The starting design is a 123-residue nanobody, modelled against a largely helical face of its target, an MmcQ/YjbR family DNA-binding protein from Sphingosinicellaceae. Every structure and binding effect here is computed, not measured.

Target: MPNDLAALESRLRARALAYPEAWEDFPWGERVVKVRKKIFLFLYRTDEALTAGTKLPVSHEFARMFDACTPTGYGLGKSGWITTRLTPATDFDPGLLEDWLDESYRTIAPRTLVKSLP

Starting nanobody: QVQLVESGGGLVQAGGSLRLSCAASESIENFYQVGWFRQAPGPEREFVATISIRGNRAYYRNSVKGRFTISRDNAKNTVYLQMNNMKPEDTAVYYCAANPNASSLSVKKTFYWGQGTQVTVSS

Numbering runs sequentially along each chain, not by an antibody scheme. The nanobody's Q33, F37, F47, F111 and W113 cover a hydrophobic patch formed by the target's F62, M65 and F66. Its CDR2 lies along the target's G95, L96 and D99, while its framework residues 60 to 62 hold the target's D91 and D93.

Take A102K with F111Y, both in CDR3, where A102 grazes the target's V58 and F111 rests on its E61 and F62. Is this a predicted improvement or a regression? Neither; it performs on par, and the start remains the current lead. K102 grazes target P57 and V58, while Y111 trades F62 for M65. Binder S104 gains hydrogen bonds to target P57 and H60, but binder T50 leaves F62, so gains and losses may cancel.

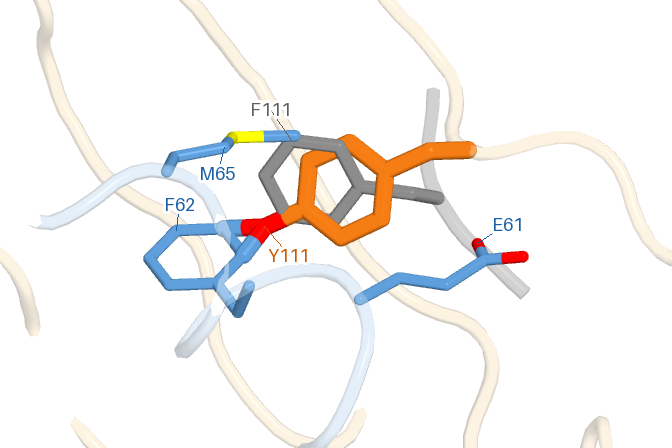
F111Y beside target E61, F62 and M65, with the old side chain gray, the new one orange and target residues blue. In every panel, a dashed line is a polar contact in that particular model; the text goes by what most predictions agree on, which may be fewer bonds.

Consider R57Q with N99T. In CDR2, R57 forms a salt bridge with target D99; in CDR3, N99 brushes target V58, S59 and F62. Would this mutant be a stronger or a weaker candidate? Far stronger, by prediction, and both changes enter the current lead. Q57 makes no steady contact, while T99 settles against V58. Threonine's methyl group may suit that valine, though neither change is tested alone.

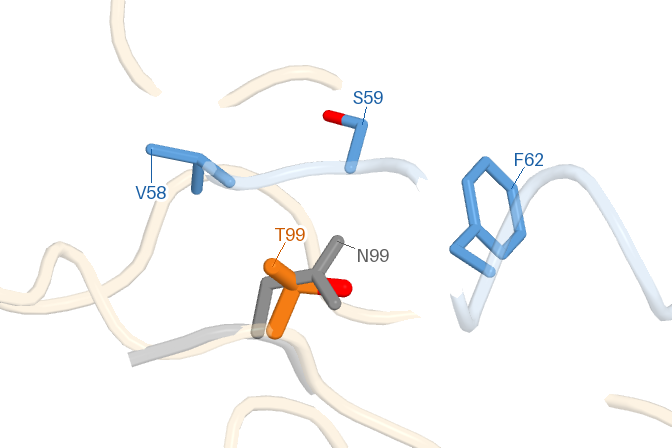
N99T with target V58, S59 and F62.

In the current lead, F111 lies against target E61, F62 and M65. Should F111V be expected to gain binding? No, it loses a great deal. V111 keeps E61 and F62 but misses M65, and binder T99 shifts from V58 to F62. Valine is probably too short to fill this site.

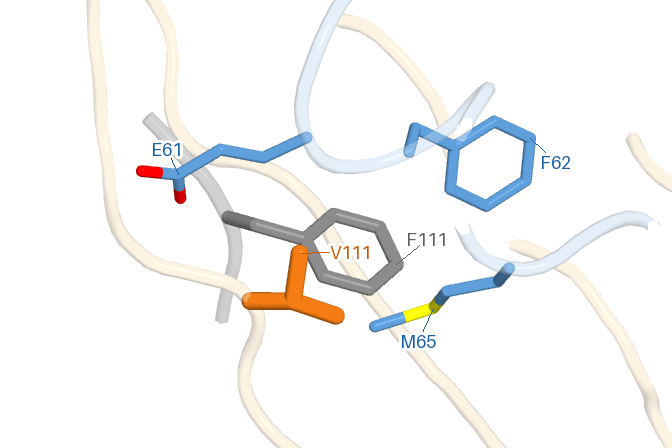
F111V with target E61, F62 and M65.

In CDR1, Y32 leans on target V58 and E103 and hydrogen-bonds to the latter. Does Y32F make a better or a worse binder? A far worse one, the model predicts. F32 only skims target S59, D99 and E103, and binder F111 loses M65. Only a hydroxyl is removed, which suggests that this acidic spot wants a polar tip.

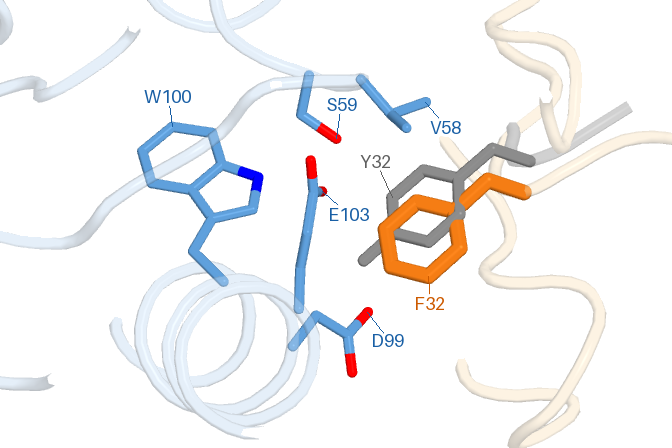
Y32F with target V58, S59, D99, W100 and E103.

Now combine Y32D, S52G, R54D and F111I. Besides the Y32 and F111 contacts, this touches CDR2, where S52 hydrogen-bonds to target D99 and R54 pairs with target D102 while lying against R106. Improvement or regression? A large predicted regression, with no reliable bound structure. New aspartates may be repelled by the acidic helix, but no single change can be blamed.

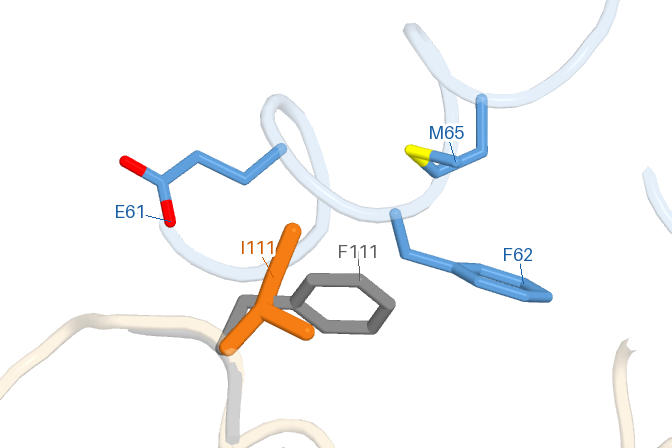
F111I, laid onto the earlier design's pose, with target E61, F62 and M65.

What about Y32H, S52A, Y59D and F111V? The new position here, CDR2's Y59, covers target D93, G95, L96 and D99, hydrogen-bonding to D99 and the G95 backbone. Stronger or weaker? Far weaker, it seems, and the model cannot place it confidently. F111V is costly even alone, and D59 would put acid beside acid.

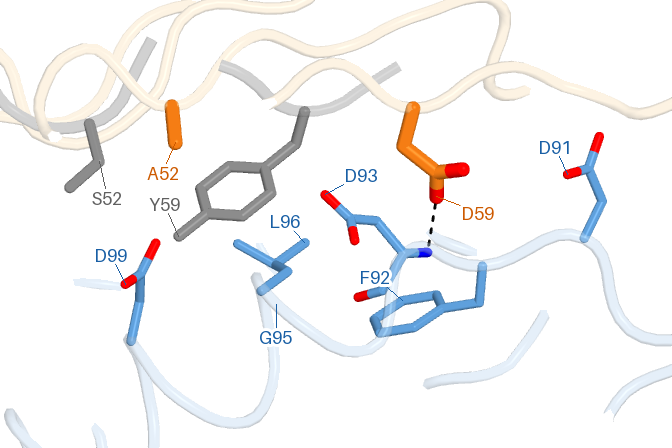
Y59D and S52A with target D91, F92, D93, G95, L96 and D99.

Y59R alone exchanges that ring, flanked by target D93 and D99, for a positive charge. Should it gain binding? No, the predicted loss is large, and no dependable pose emerges. Complementary charge apparently cannot replace a flat ring lying over G95 and L96.

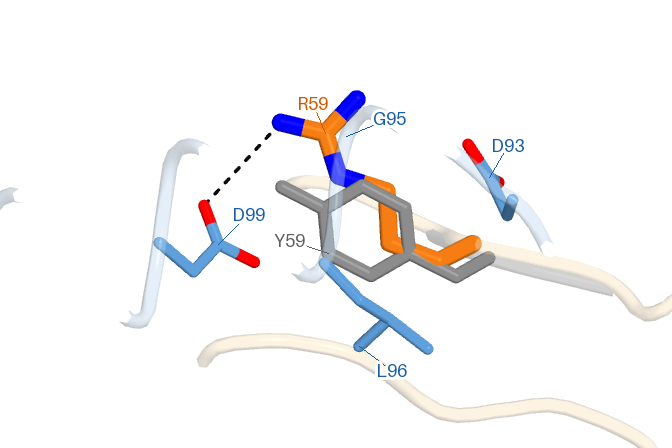
Y59R with target D93, G95, L96 and D99.

Q33N shortens a CDR1 side chain that rests on target F62. Better or worse? Far worse in the prediction. N33 still touches F62, so the contacts do not explain the drop.

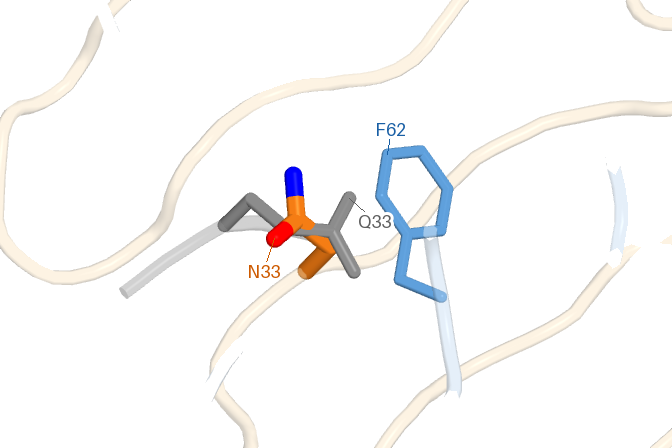
Q33N with target F62.

Take Y32T with R54Q, replacing the binder's partners for target E103 and D102. Is that an improvement or a regression? A large computed regression, leaving the pose uncertain. Threonine is probably too short to reach E103, and glutamine cannot form a salt bridge; either could matter.

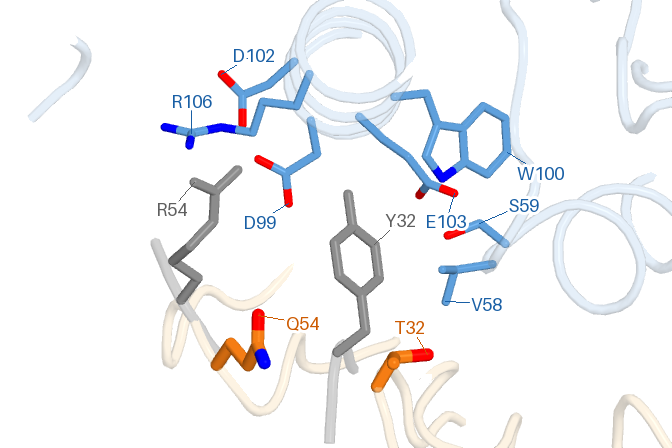
Y32T and R54Q with target V58, S59, D99, W100, D102, E103 and R106.

Y59T puts a small hydroxyl-bearing residue where the ring covers target G95 and L96. Would it be stronger or weaker? Much weaker, the model suggests, again without a trustworthy pose. A hydroxyl so near the backbone presumably cannot make up for the lost surface.

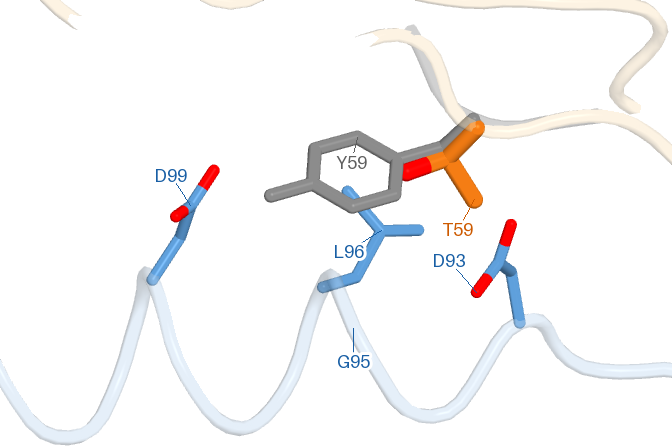
Y59T, laid onto the earlier design's pose, with target D93, G95, L96 and D99.

T50S with Y59F trims a CDR2 methyl group near target F62 and removes the hydroxyl that bonds to target G95 and D99. Should this pair gain binding? No, predicted binding is neutral, and the current lead stays. S50 and F59 keep their packing partners, and binder F47 gains F62 and L96. The hydrogen bonds from binder positions 52 and 59 vanish, so the ring seems to matter more than its hydroxyl.

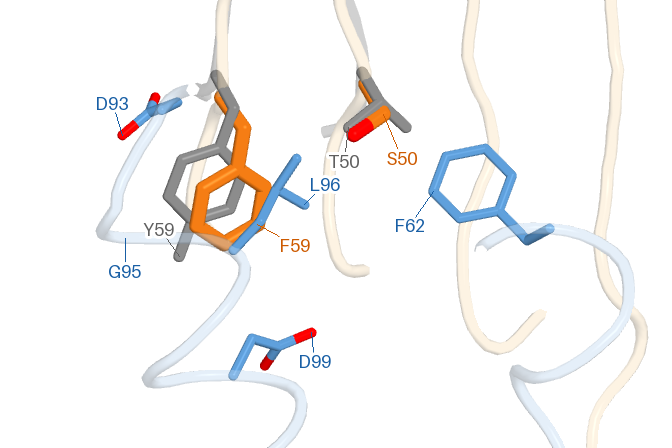
Y59F and T50S with target F62, D93, G95, L96 and D99.

Consider Y32L, R54N, T110I and F111Y. In CDR3, T110 hydrogen-bonds to target E61, just as Y32 and R54 engage acids of their own. Better or worse? Far worse, by computation, with no convincing placement. Stripping polar partners from E61, D102 and E103 together is a plausible cause.

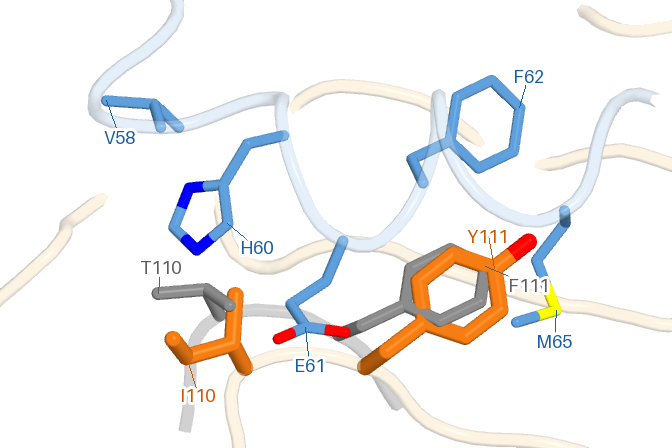
F111Y and T110I with target V58, H60, E61, F62 and M65.

Y32N, S52R, Y59L and F111Y together alter the contacts with target E103, D99, L96 and F62. Improvement or regression? A large predicted regression, and the complex is too uncertain to read. Losing the ring at binder position 59 may contribute, although the other changes cloud the picture.

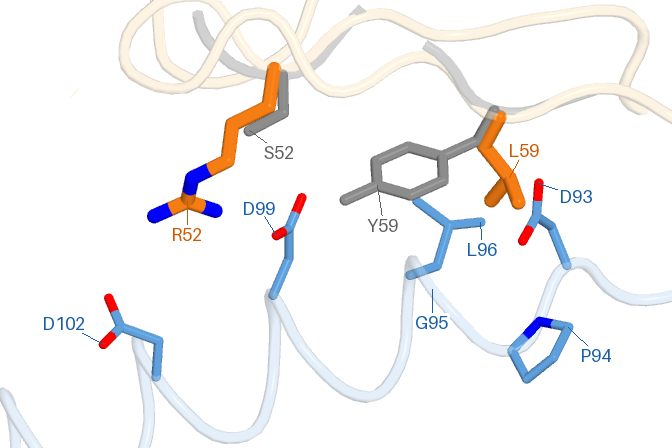
Y59L and S52R, laid onto the earlier design's pose, with target D93, P94, G95, L96, D99 and D102.

Y32K replaces the tyrosine that touches target V58 and bonds to E103. Stronger or weaker? Stronger, the prediction says, and it joins the current lead. K32 keeps V58, hydrogen-bonds to target S59 and forms salt bridges with D99 and E103. Binder F47 gains F62, while Y59 gives up its bond to D99. Lysine likely succeeds by offering, like tyrosine, a long nonpolar stem and a donor tip, now with positive charge.

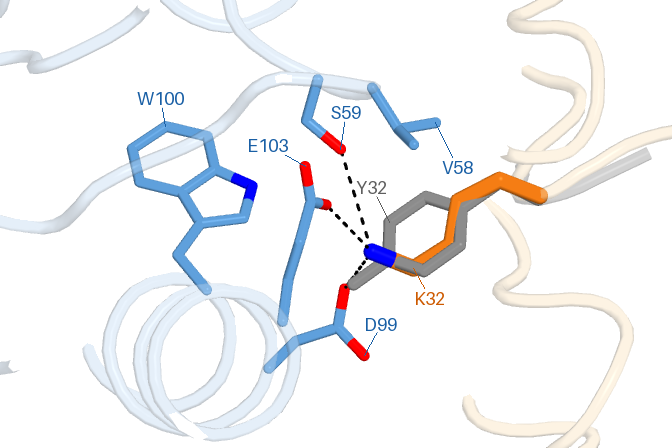
Y32K with target V58, S59, D99, W100 and E103.

Take T50R, S52N, Y59S and A102P. At this point T50 touches target F62, S52 only grazes D99, Y59 spans D93 to D99, and A102 brushes V58. Should this mutant gain binding? No, it is predicted to lose heavily. R50 forms a salt bridge with D99, N52 bonds to it, and P102 meets V58. But S59 in the binder retains only D93 and L96, K32 slips off target V58 and S59, and F111 loses M65. The missing ring or the bulky arginine may unsettle the fit.

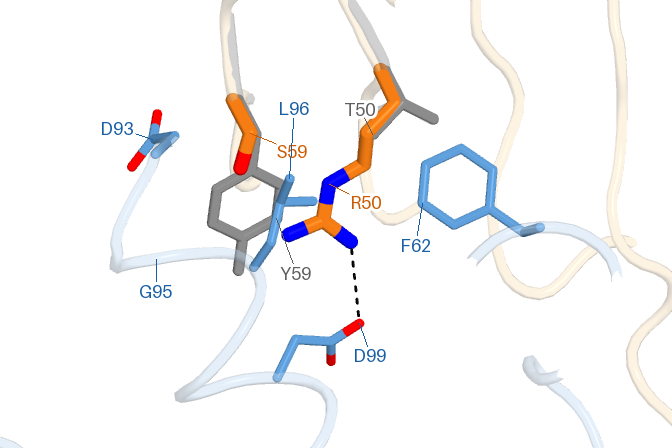
Y59S and T50R with target F62, D93, G95, L96 and D99.

Now try S52N, P100R, A102P and F111L. S52 sits loosely by target D99, CDR3's P100 and A102 skim V58, and F111 covers E61, F62 and M65. Better or worse? Better, as modelled, and all four changes carry forward. N52 bonds to D99 and P102 presses against V58, which R100 merely grazes. L111 keeps M65, unlike valine, and the backbones of T110 and L111 now bond to target E61. T110 also bonds to the V58 backbone, while Y59 loses touch with D99. CDR3 may be better seated, but the credit belongs to the group.

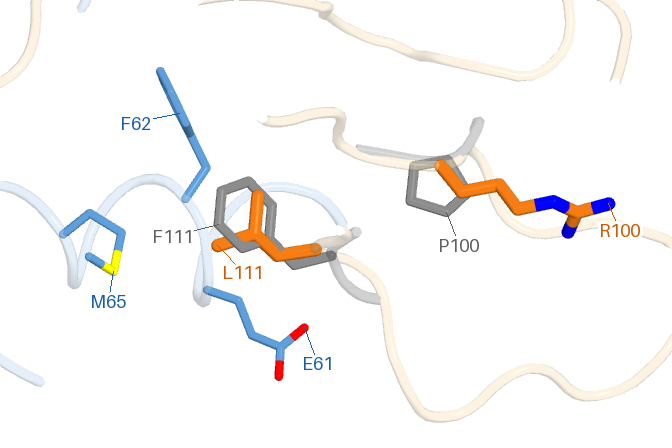
F111L and P100R with target E61, F62 and M65.

This mutant is the best overall, predicted to bind far better than the start, with a confidently modelled interface. It carries Y32K, S52N, R57Q, N99T, P100R, A102P and F111L.

Final nanobody: QVQLVESGGGLVQAGGSLRLSCAASESIENFKQVGWFRQAPGPEREFVATINIRGNQAYYRNSVKGRFTISRDNAKNTVYLQMNNMKPEDTAVYYCAATRNPSSLSVKKTLYWGQGTQVTVSS

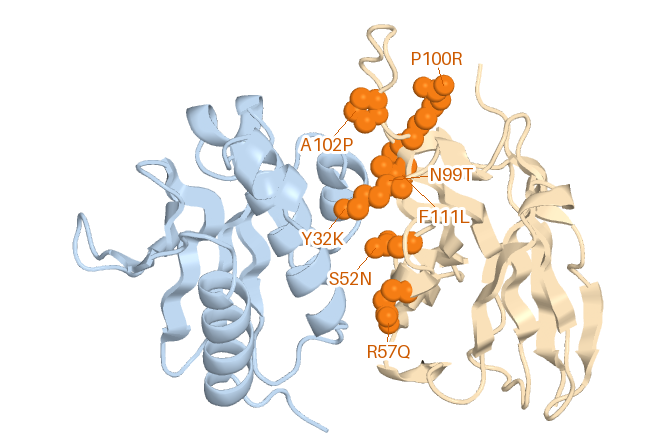
The whole final complex, with the target pale blue, the binder pale orange and side chains that differ from the start as orange spheres.

So what does this target want? The predictions favor a long, positive side chain at binder position 32, reaching target D99 and E103, and an aromatic ring at 59 over target G95 and L96. They favor glutamine over asparagine at 33, and leucine or an aromatic at 111, covering the target's hydrophobic patch alongside binder F37, F47 and W113. The best design also sets T99 and P102 against target V58, offers N52 and T110 to target D99 and E61, and keeps the framework's hold on D91 and D93, though these features are never tested singly. The predictions argue against phenylalanine at 32, valine at 111, losing the ring at 59 and, less certainly, adding acids opposite the acidic helix.